# Replacements in a minibinder against a PaaX-like protein

The target was the transcriptional repressor PaaX-like central Cas2-like domain-containing protein from Candidatus Saccharibacteria bacterium.

Target sequence: MNGKSSDDEKSKQSATILILKALVPYTSQNLKLAYNPSEFFDELERTSGYSRRTLIQTFARAKKQRLINMDPSPALTTKGRQQVQPYIARRLRDGGELMVIFDIPQAFTVQRRRFRELLRYLGFEQVQRSVWISPNDHTNVVNEAISELKLDEWVQVYEAARIK

Starting binder sequence: MTEEEEEKIKKKSLEDQAKFFKKLFNGKATDKDYDEMLKEMEEIAEKMKGTEFGKKIAKAKEFVKEYREEEKKQ

Predicted starting complex, target first:
Amino acid sequence: MNGKSSDDEKSKQSATILILKALVPYTSQNLKLAYNPSEFFDELERTSGYSRRTLIQTFARAKKQRLINMDPSPALTTKGRQQVQPYIARRLRDGGELMVIFDIPQAFTVQRRRFRELLRYLGFEQVQRSVWISPNDHTNVVNEAISELKLDEWVQVYEAARIK
Amino acid sequence: MTEEEEEKIKKKSLEDQAKFFKKLFNGKATDKDYDEMLKEMEEIAEKMKGTEFGKKIAKAKEFVKEYREEEKKQ
């Protein structure tokens, strides 16, 4: 899980992550891609150092990988949100931690493996066999993954403060 | 050209572009779609030459050409 970074302190990000960040909800960039794609790519080129050609090719690849959905409008898919999450996550306040506890039956081994891989990708620290923690807020992405994998019955998520 | 005529041209152009870009980014734009959009963009860019909208259309036209070329290399 290398590559976790904050926007302020890291200068180089892959073209893929740059494009995914531009499509995070509540940014004006989503509207630009739908209605003025030339300006969308112009702005990314000006601010990133990647060529326009590279950005267009990377965008096309991201669509093929199903990170981006254009119907009805430009948006990240669940996969896209997961992939960009380590690069946009904020720390939980007051030293809080996101704690994920689970006991997933062997009947759901594939889903358990995918869920553990996501936690590792997001940078969670495994502190016990079935207890993972992060100082960063991955609440929405984790909850979305639990629902998509149908693991709601066996996974618990807490925002916790370490007392001791 | 009157302001009312200019606004009608802008509205139609933006509507046509939105439909085309939806096809483009979903991989459904045909050569006919490209040819028609590029012809329309060229006509509007010339008709509104020197205006901010005309400049934006000229840039949009170059983007469409560039995207078409990159798509051919795939």

All structures and binding effects here came from computation, and none was measured.

1. Lys59Glu, in the binder's third helix, was a predicted setback against the starting design, which remained the baseline. Lys59 had grazed target Ser38 and Asp42, and the mutant could not be placed reliably on the target. A negative charge near Asp42 may have been repelled.

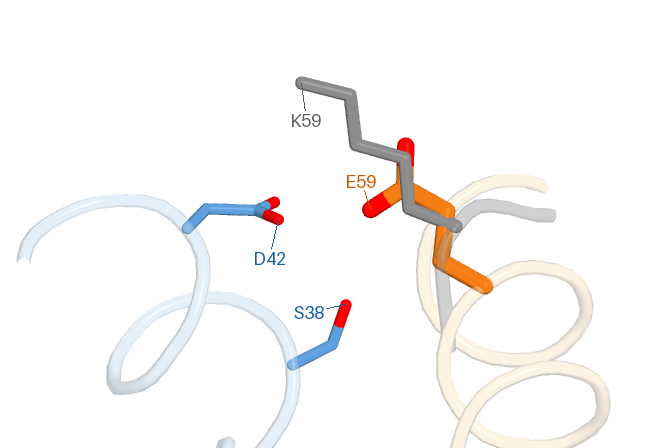
Lys59Glu near target Ser38 and Asp42, with the old side chain gray, the new one orange and target residues blue. Only one of the repeated predictions is pictured each time, with dashes for its possible hydrogen bonds; some don't hold up in repeat predictions, and the text doesn't count them.

2. There was reason to expect that Glu70Arg weakened binding. Glu70, in the third helix, had rested against target Arg53, Ile56 and Gln57, with a salt bridge to Arg53 and a hydrogen bond to Gln57. The mutant's binding position was uncertain, but arginine plausibly turned attraction to Arg53 into repulsion.

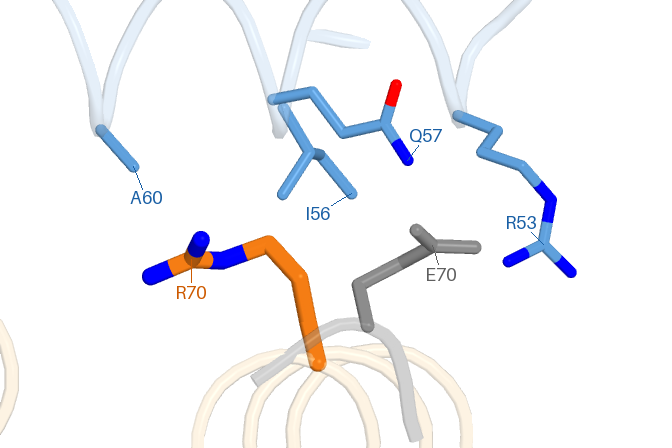
Glu70Arg with target Arg53, Ile56, Gln57 and Ala60.

3. As for Phe25Asp, the binder ended up with worse predicted binding. Phe25, in the first helix, had nestled among target Leu33, Pro37, Phe59 and Met70, its backbone hydrogen-bonded to target Lys63. No dependable complex emerged, probably because a small, charged side chain suited that hydrophobic patch poorly.

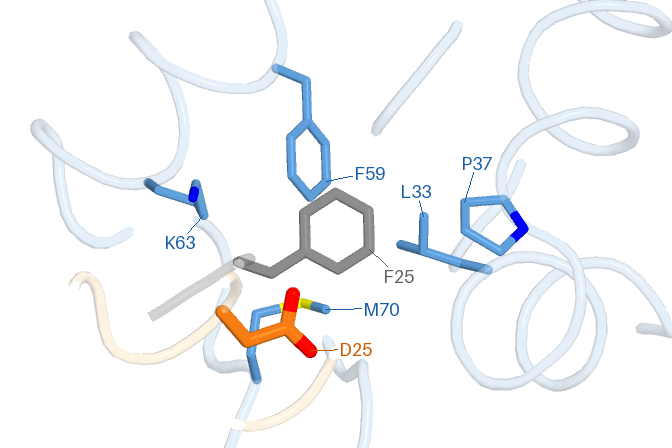
Phe25Asp, overlaid on the baseline pose, with target Leu33, Pro37, Phe59, Lys63 and Met70.

4. Tyr67Phe was computed to be a setback. Tyr67, in the third helix, had lain against target Ile56 and hydrogen-bonded to target Lys63. Phenylalanine kept the ring without the hydroxyl. With no trustworthy model of the complex, it was unclear whether the lost polarity or the shorter reach mattered.

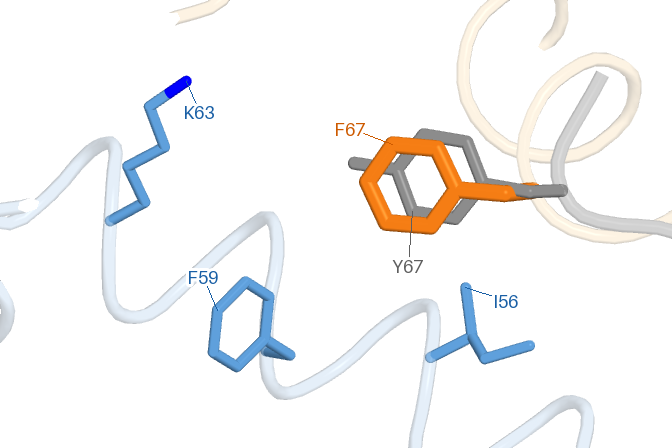
Tyr67Phe with target Ile56, Phe59 and Lys63.

5. Phe25Lys was expected to make binding weaker, and the mutant found no clear seat on the target. A positive charge, like the earlier negative one, seemed a poor substitute for a ring among target Leu33, Pro37, Phe59 and Met70.

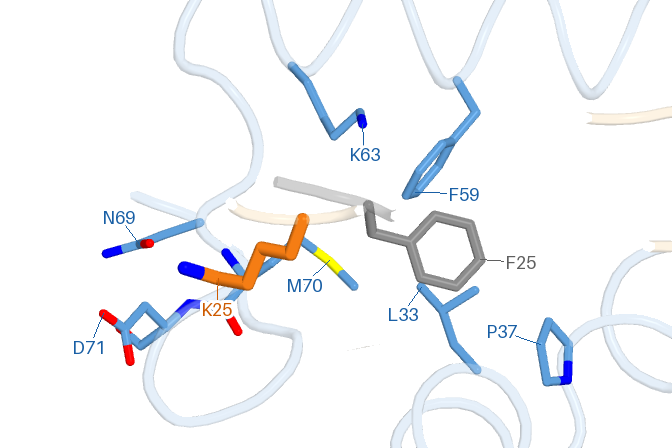
Phe25Lys, overlaid on the baseline pose, near target Leu33, Pro37, Phe59 and Met70.

6. With Phe63Tyr and Glu66Gln, both in the third helix, modelled binding ended up worse. Phe63 had contacted target Pro37, Ser38, Phe41 and Ile56, while Glu66 had formed a salt bridge with target Arg52. Either burying a hydroxyl or removing the charge could have hurt, and the mutant's placement was too uncertain to say more.

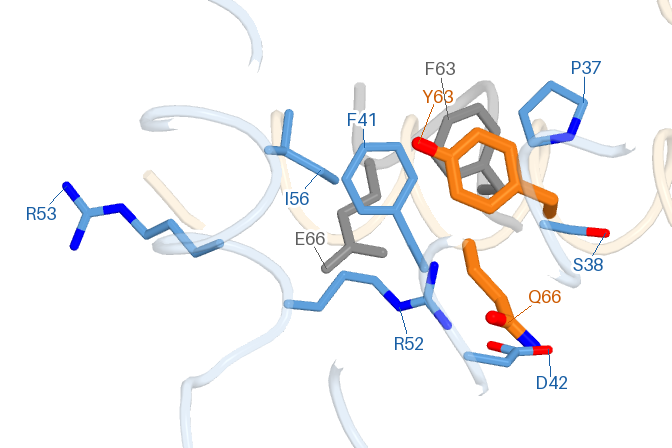
Phe63Tyr and Glu66Gln near target Pro37, Ser38, Phe41, Arg52 and Ile56.

7. Ala18Tyr with Asn26Phe was a predicted setback. In the first helix, Ala18 had sat against target Tyr35, and Asn26 had brushed target Met70. The complex could not be modelled with confidence, and either bulky ring might have crowded the interface.

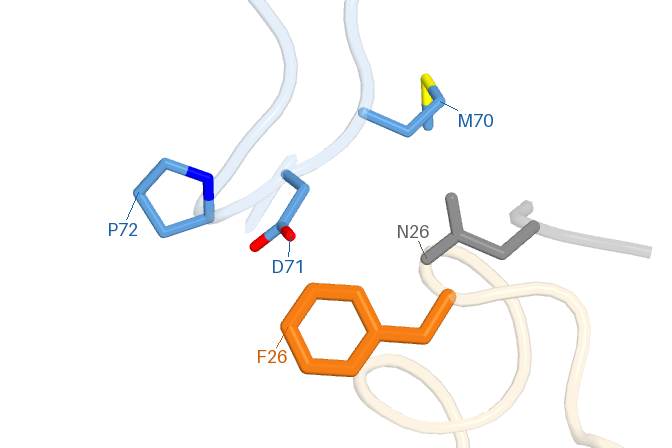
Asn26Phe with target Met70, Asp71 and Pro72.

8. There was reason to expect that Phe25Ala with Phe63Trp weakened binding. Alanine removed the ring that had met target Leu33, Pro37, Phe59 and Met70, while tryptophan enlarged the one facing target Ser38 and Phe41. No reliable arrangement emerged, perhaps because of a cavity, crowding or both.

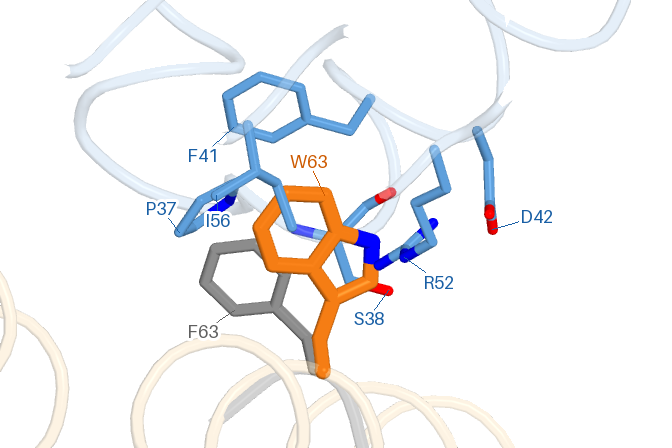
Phe63Trp, overlaid on the baseline pose, near target Pro37, Ser38, Phe41 and Ile56.

9. As for Lys22Ile with Glu66Met, the binder was predicted to bind worse, in no well-defined position. Lys22, in the first helix, had made no lasting target contact. Methionine could not keep Glu66's salt bridge to target Arg52, a plausible cost that this pairing did not isolate.

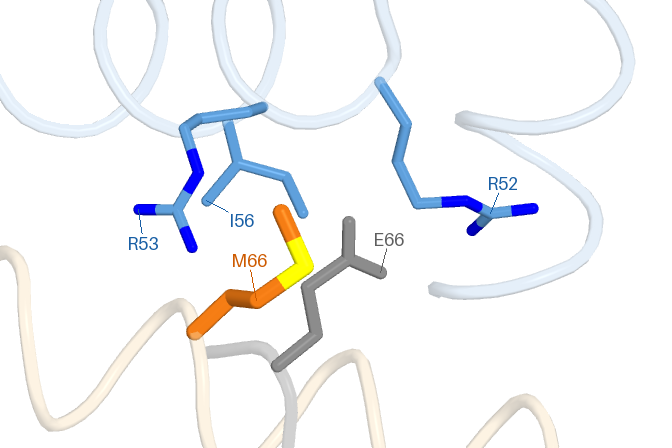
Glu66Met with target Arg52, Arg53 and Ile56.

10. Asn26Phe alone was a computed setback, again without a dependable complex. Asn26 had only skimmed target Met70, so its contacts explained little. The ring was unfavorable even without Ala18Tyr, whose own effect stayed unknown.

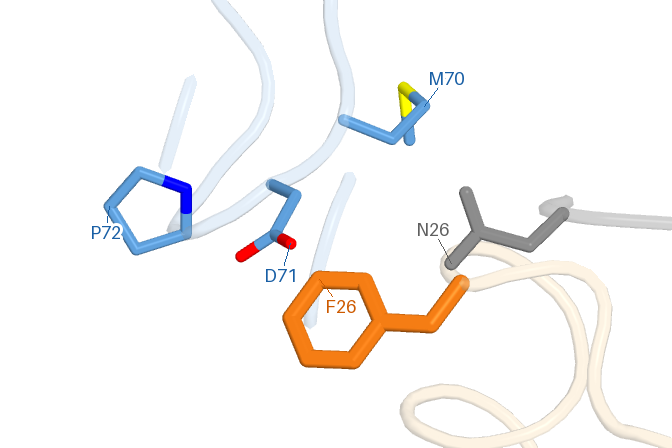
Asn26Phe beside target Met70, Asp71 and Pro72.

11. Ala60Val with Glu66Asp was expected to weaken binding, and the mutant's placement was doubtful. Binder Ala60, in the third helix, had lightly touched target Ser38. Branched valine may have fitted poorly there, or the shorter aspartate may have struggled to reach target Arg52 despite keeping the charge.

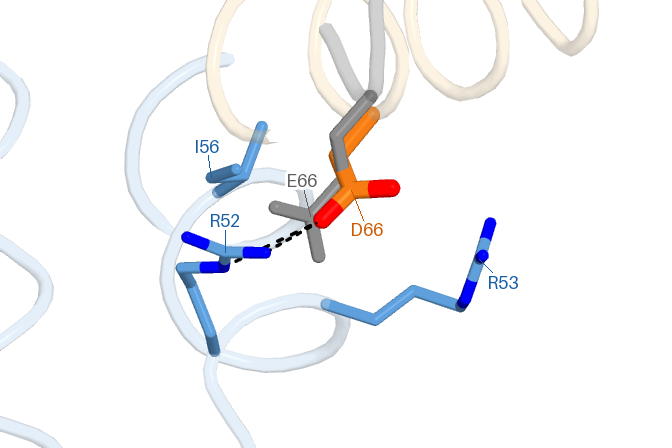
Glu66Asp with target Arg52, Arg53 and Ile56.

12. With Phe21Tyr, the binder ended up with far better predicted binding. In the first helix, Phe21 had leaned on target Pro37; tyrosine kept that contact and also met target Tyr35. Broader coverage of these rings probably helped, although no new hydrogen bond appeared to explain so large a gain. This mutant became the baseline.

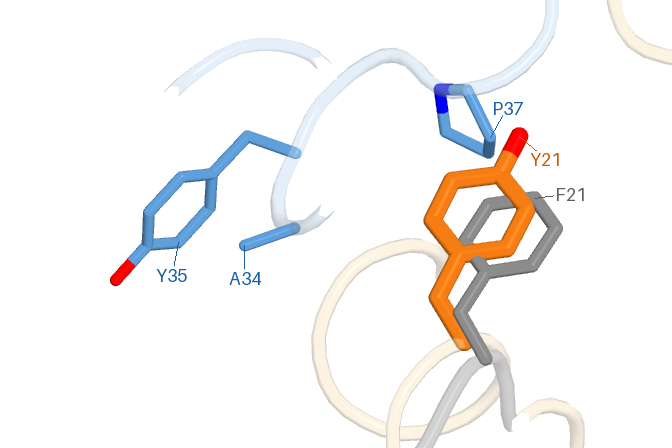
Phe21Tyr with target Ala34, Tyr35 and Pro37.

13. Glu71Met was a predicted improvement. Glu71, late in the third helix, had lacked a steady partner, whereas methionine settled against target Ala60, plausibly a good match for a flexible, nonpolar side chain. Elsewhere, binder Lys22 gained a hydrogen bond to the backbone of target Pro72, and binder Tyr67 lost its bond to target Lys63. The replacement was carried forward.

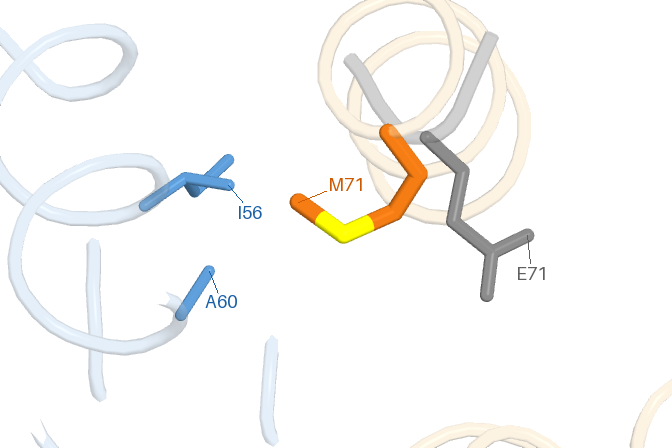
Glu71Met with target Ile56 and Ala60.

14. There was reason to expect that Ala60Ser with Tyr67Trp made binding stronger. Where tyrosine had met target Ile56, tryptophan also reached target Phe41 and Phe59. Binder Ser60 stayed peripheral, grazing target Asn36 as well as Ser38. Binder Lys22 gained a salt bridge to target Asp71, target Lys63 hydrogen-bonded to binder Asn26 instead of the Phe25 backbone, and binder Phe63 lost contact with target Arg52. The larger ring may have filled the hydrophobic surface better, but neither replacement was tested alone. Both joined the baseline.

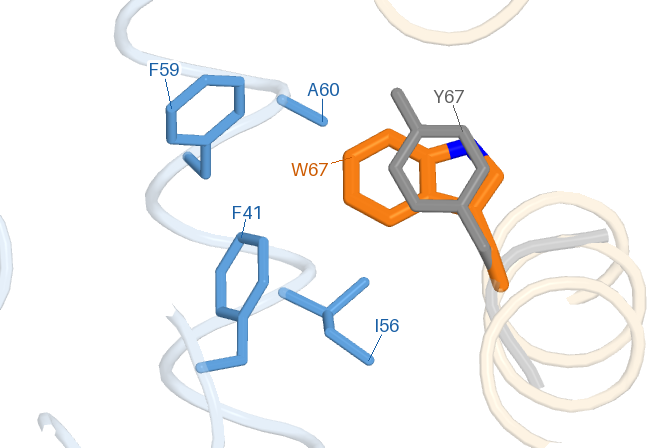
Tyr67Trp with target Phe41, Ile56, Phe59 and Ala60.

15. As for Trp67Phe, modelled binding ended up far worse. The smaller ring lost target Phe41 and Phe59 and scarcely reached target Ile56, which binder Glu66 also stopped contacting. Binder Glu70 regained a salt bridge to target Arg53 but lost a backbone hydrogen bond with target Gln57. Since binder Ser60 was unchanged, this isolated the value of tryptophan, probably its reach.

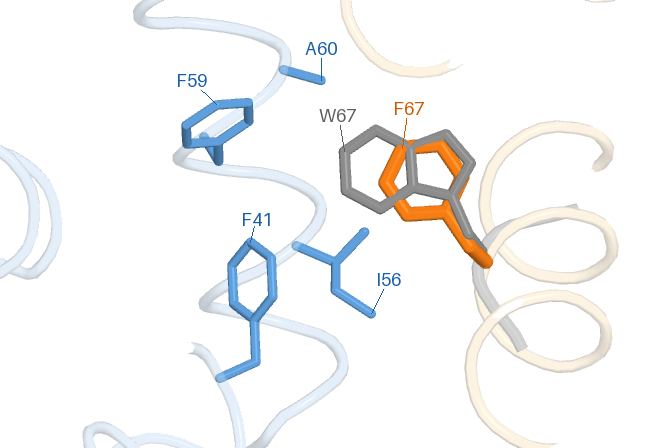
Trp67Phe with target Phe41, Ile56, Phe59 and Ala60.

16. Phe25Asp, repeated on the newer baseline, was a large predicted setback, with no credible bound arrangement. The gains elsewhere apparently could not compensate for removing the ring from target Leu33, Pro37, Phe59 and Met70.

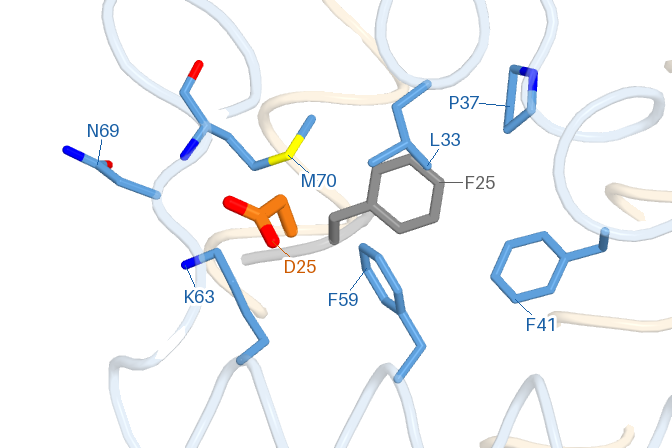
Phe25Asp, overlaid on the baseline pose, near target Leu33, Pro37, Phe41, Phe59 and Met70.

17. Lys8Glu with Ile9Leu was expected to leave binding neither stronger nor weaker. Neither first-helix position held a steady target contact before or after, which probably explained the indifference. The baseline was kept.

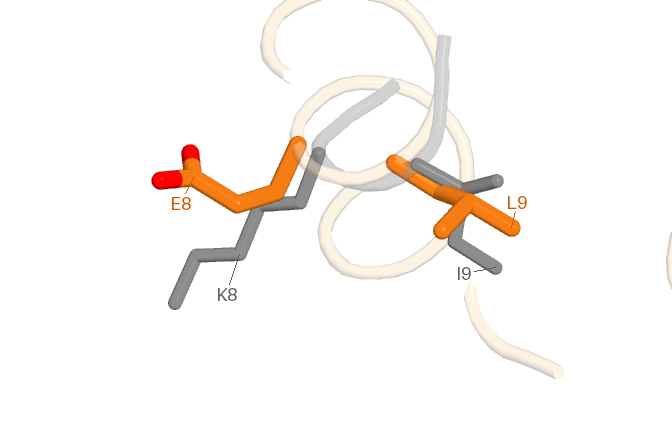
Lys8Glu and Ile9Leu, with no target residue close enough to draw.

18. With Lys56Ile, the binder was predicted to bind about as well as before. Either side chain at this third-helix position merely brushed target Asn36, so its chemistry seemed to matter little. The replacement was not kept.

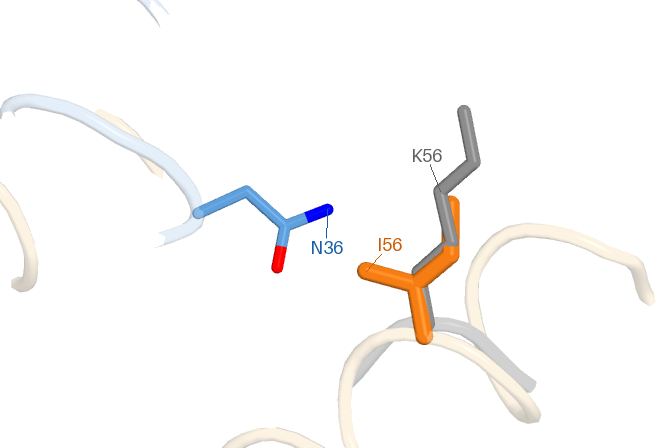
Lys56Ile with target Asn36.

19. Leu14Met was likely a wash for predicted binding. In the first helix, methionine lay against target Tyr35, which leucine had only grazed. Binder Lys56 also settled against target Asn36, and binder Glu70 gained a salt bridge to target Arg53. These added contacts brought no clear benefit, and the baseline stood.

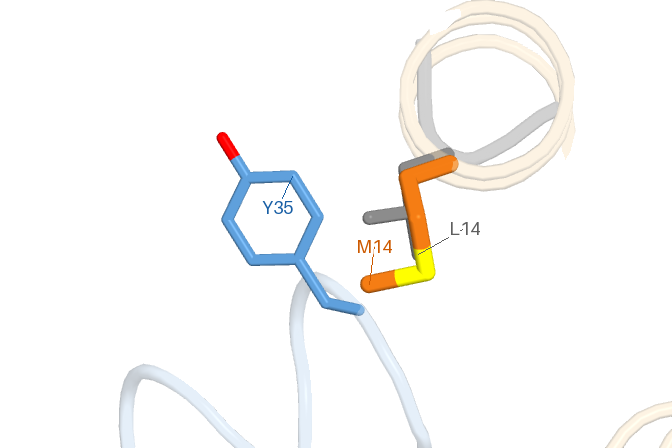
Leu14Met with target Tyr35.

The best design was mutant 14, which carried Phe21Tyr, Ala60Ser, Tyr67Trp and Glu71Met. It was predicted to bind far better than the start, with a confidently modelled interface.

Final sequence: MTEEEEEKIKKKSLEDQAKFYKKLFNGKATDKDYDEMLKEMEEIAEKMKGTEFGKKIAKSKEFVKEWREEMKKQ

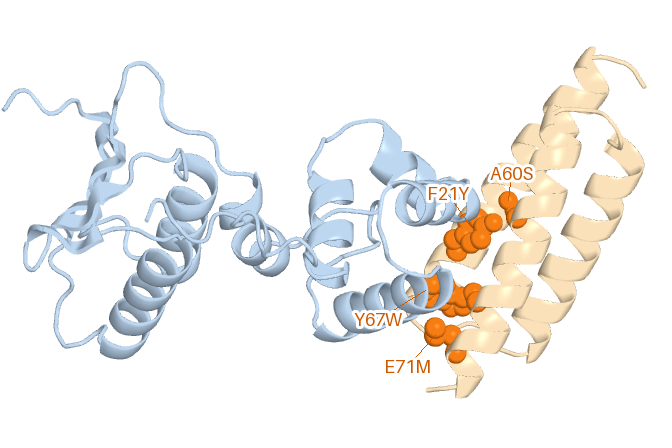
The whole final complex, with the target pale blue, the binder pale orange and side chains that differ from the start as orange spheres.

Against this target, the predictions favored an aromatic core spread over the binder's first and third helices. Tyr21 covered target Tyr35 and Pro37, and Phe25 occupied the patch formed by target Leu33, Pro37, Phe59 and Met70. Phe63 met target Pro37, Ser38 and Phe41, while the large ring of Trp67 spanned target Phe41, Ile56 and Phe59. Nonpolar Met71 extended this surface to target Ala60, and small Ala18 sat against target Tyr35.

Around that core, the favored design had complementary polar side chains: Glu66 at target Arg52, Glu70 at target Arg53 and Gln57, Lys22 at target Asp71 and Pro72, Asn26 at target Lys63, and Gln74 at target Gln57. Evidence was weaker for binder positions 18, 22, 60, 63 and 66, which changed only in pairs, and position 74 was never varied.

The predictions disfavored either charge at binder position 25, phenylalanine at 26 or 67, and charge reversal at 59 or 70. The replacements tried at binder positions 8, 9, 14 and 56 made little predicted difference.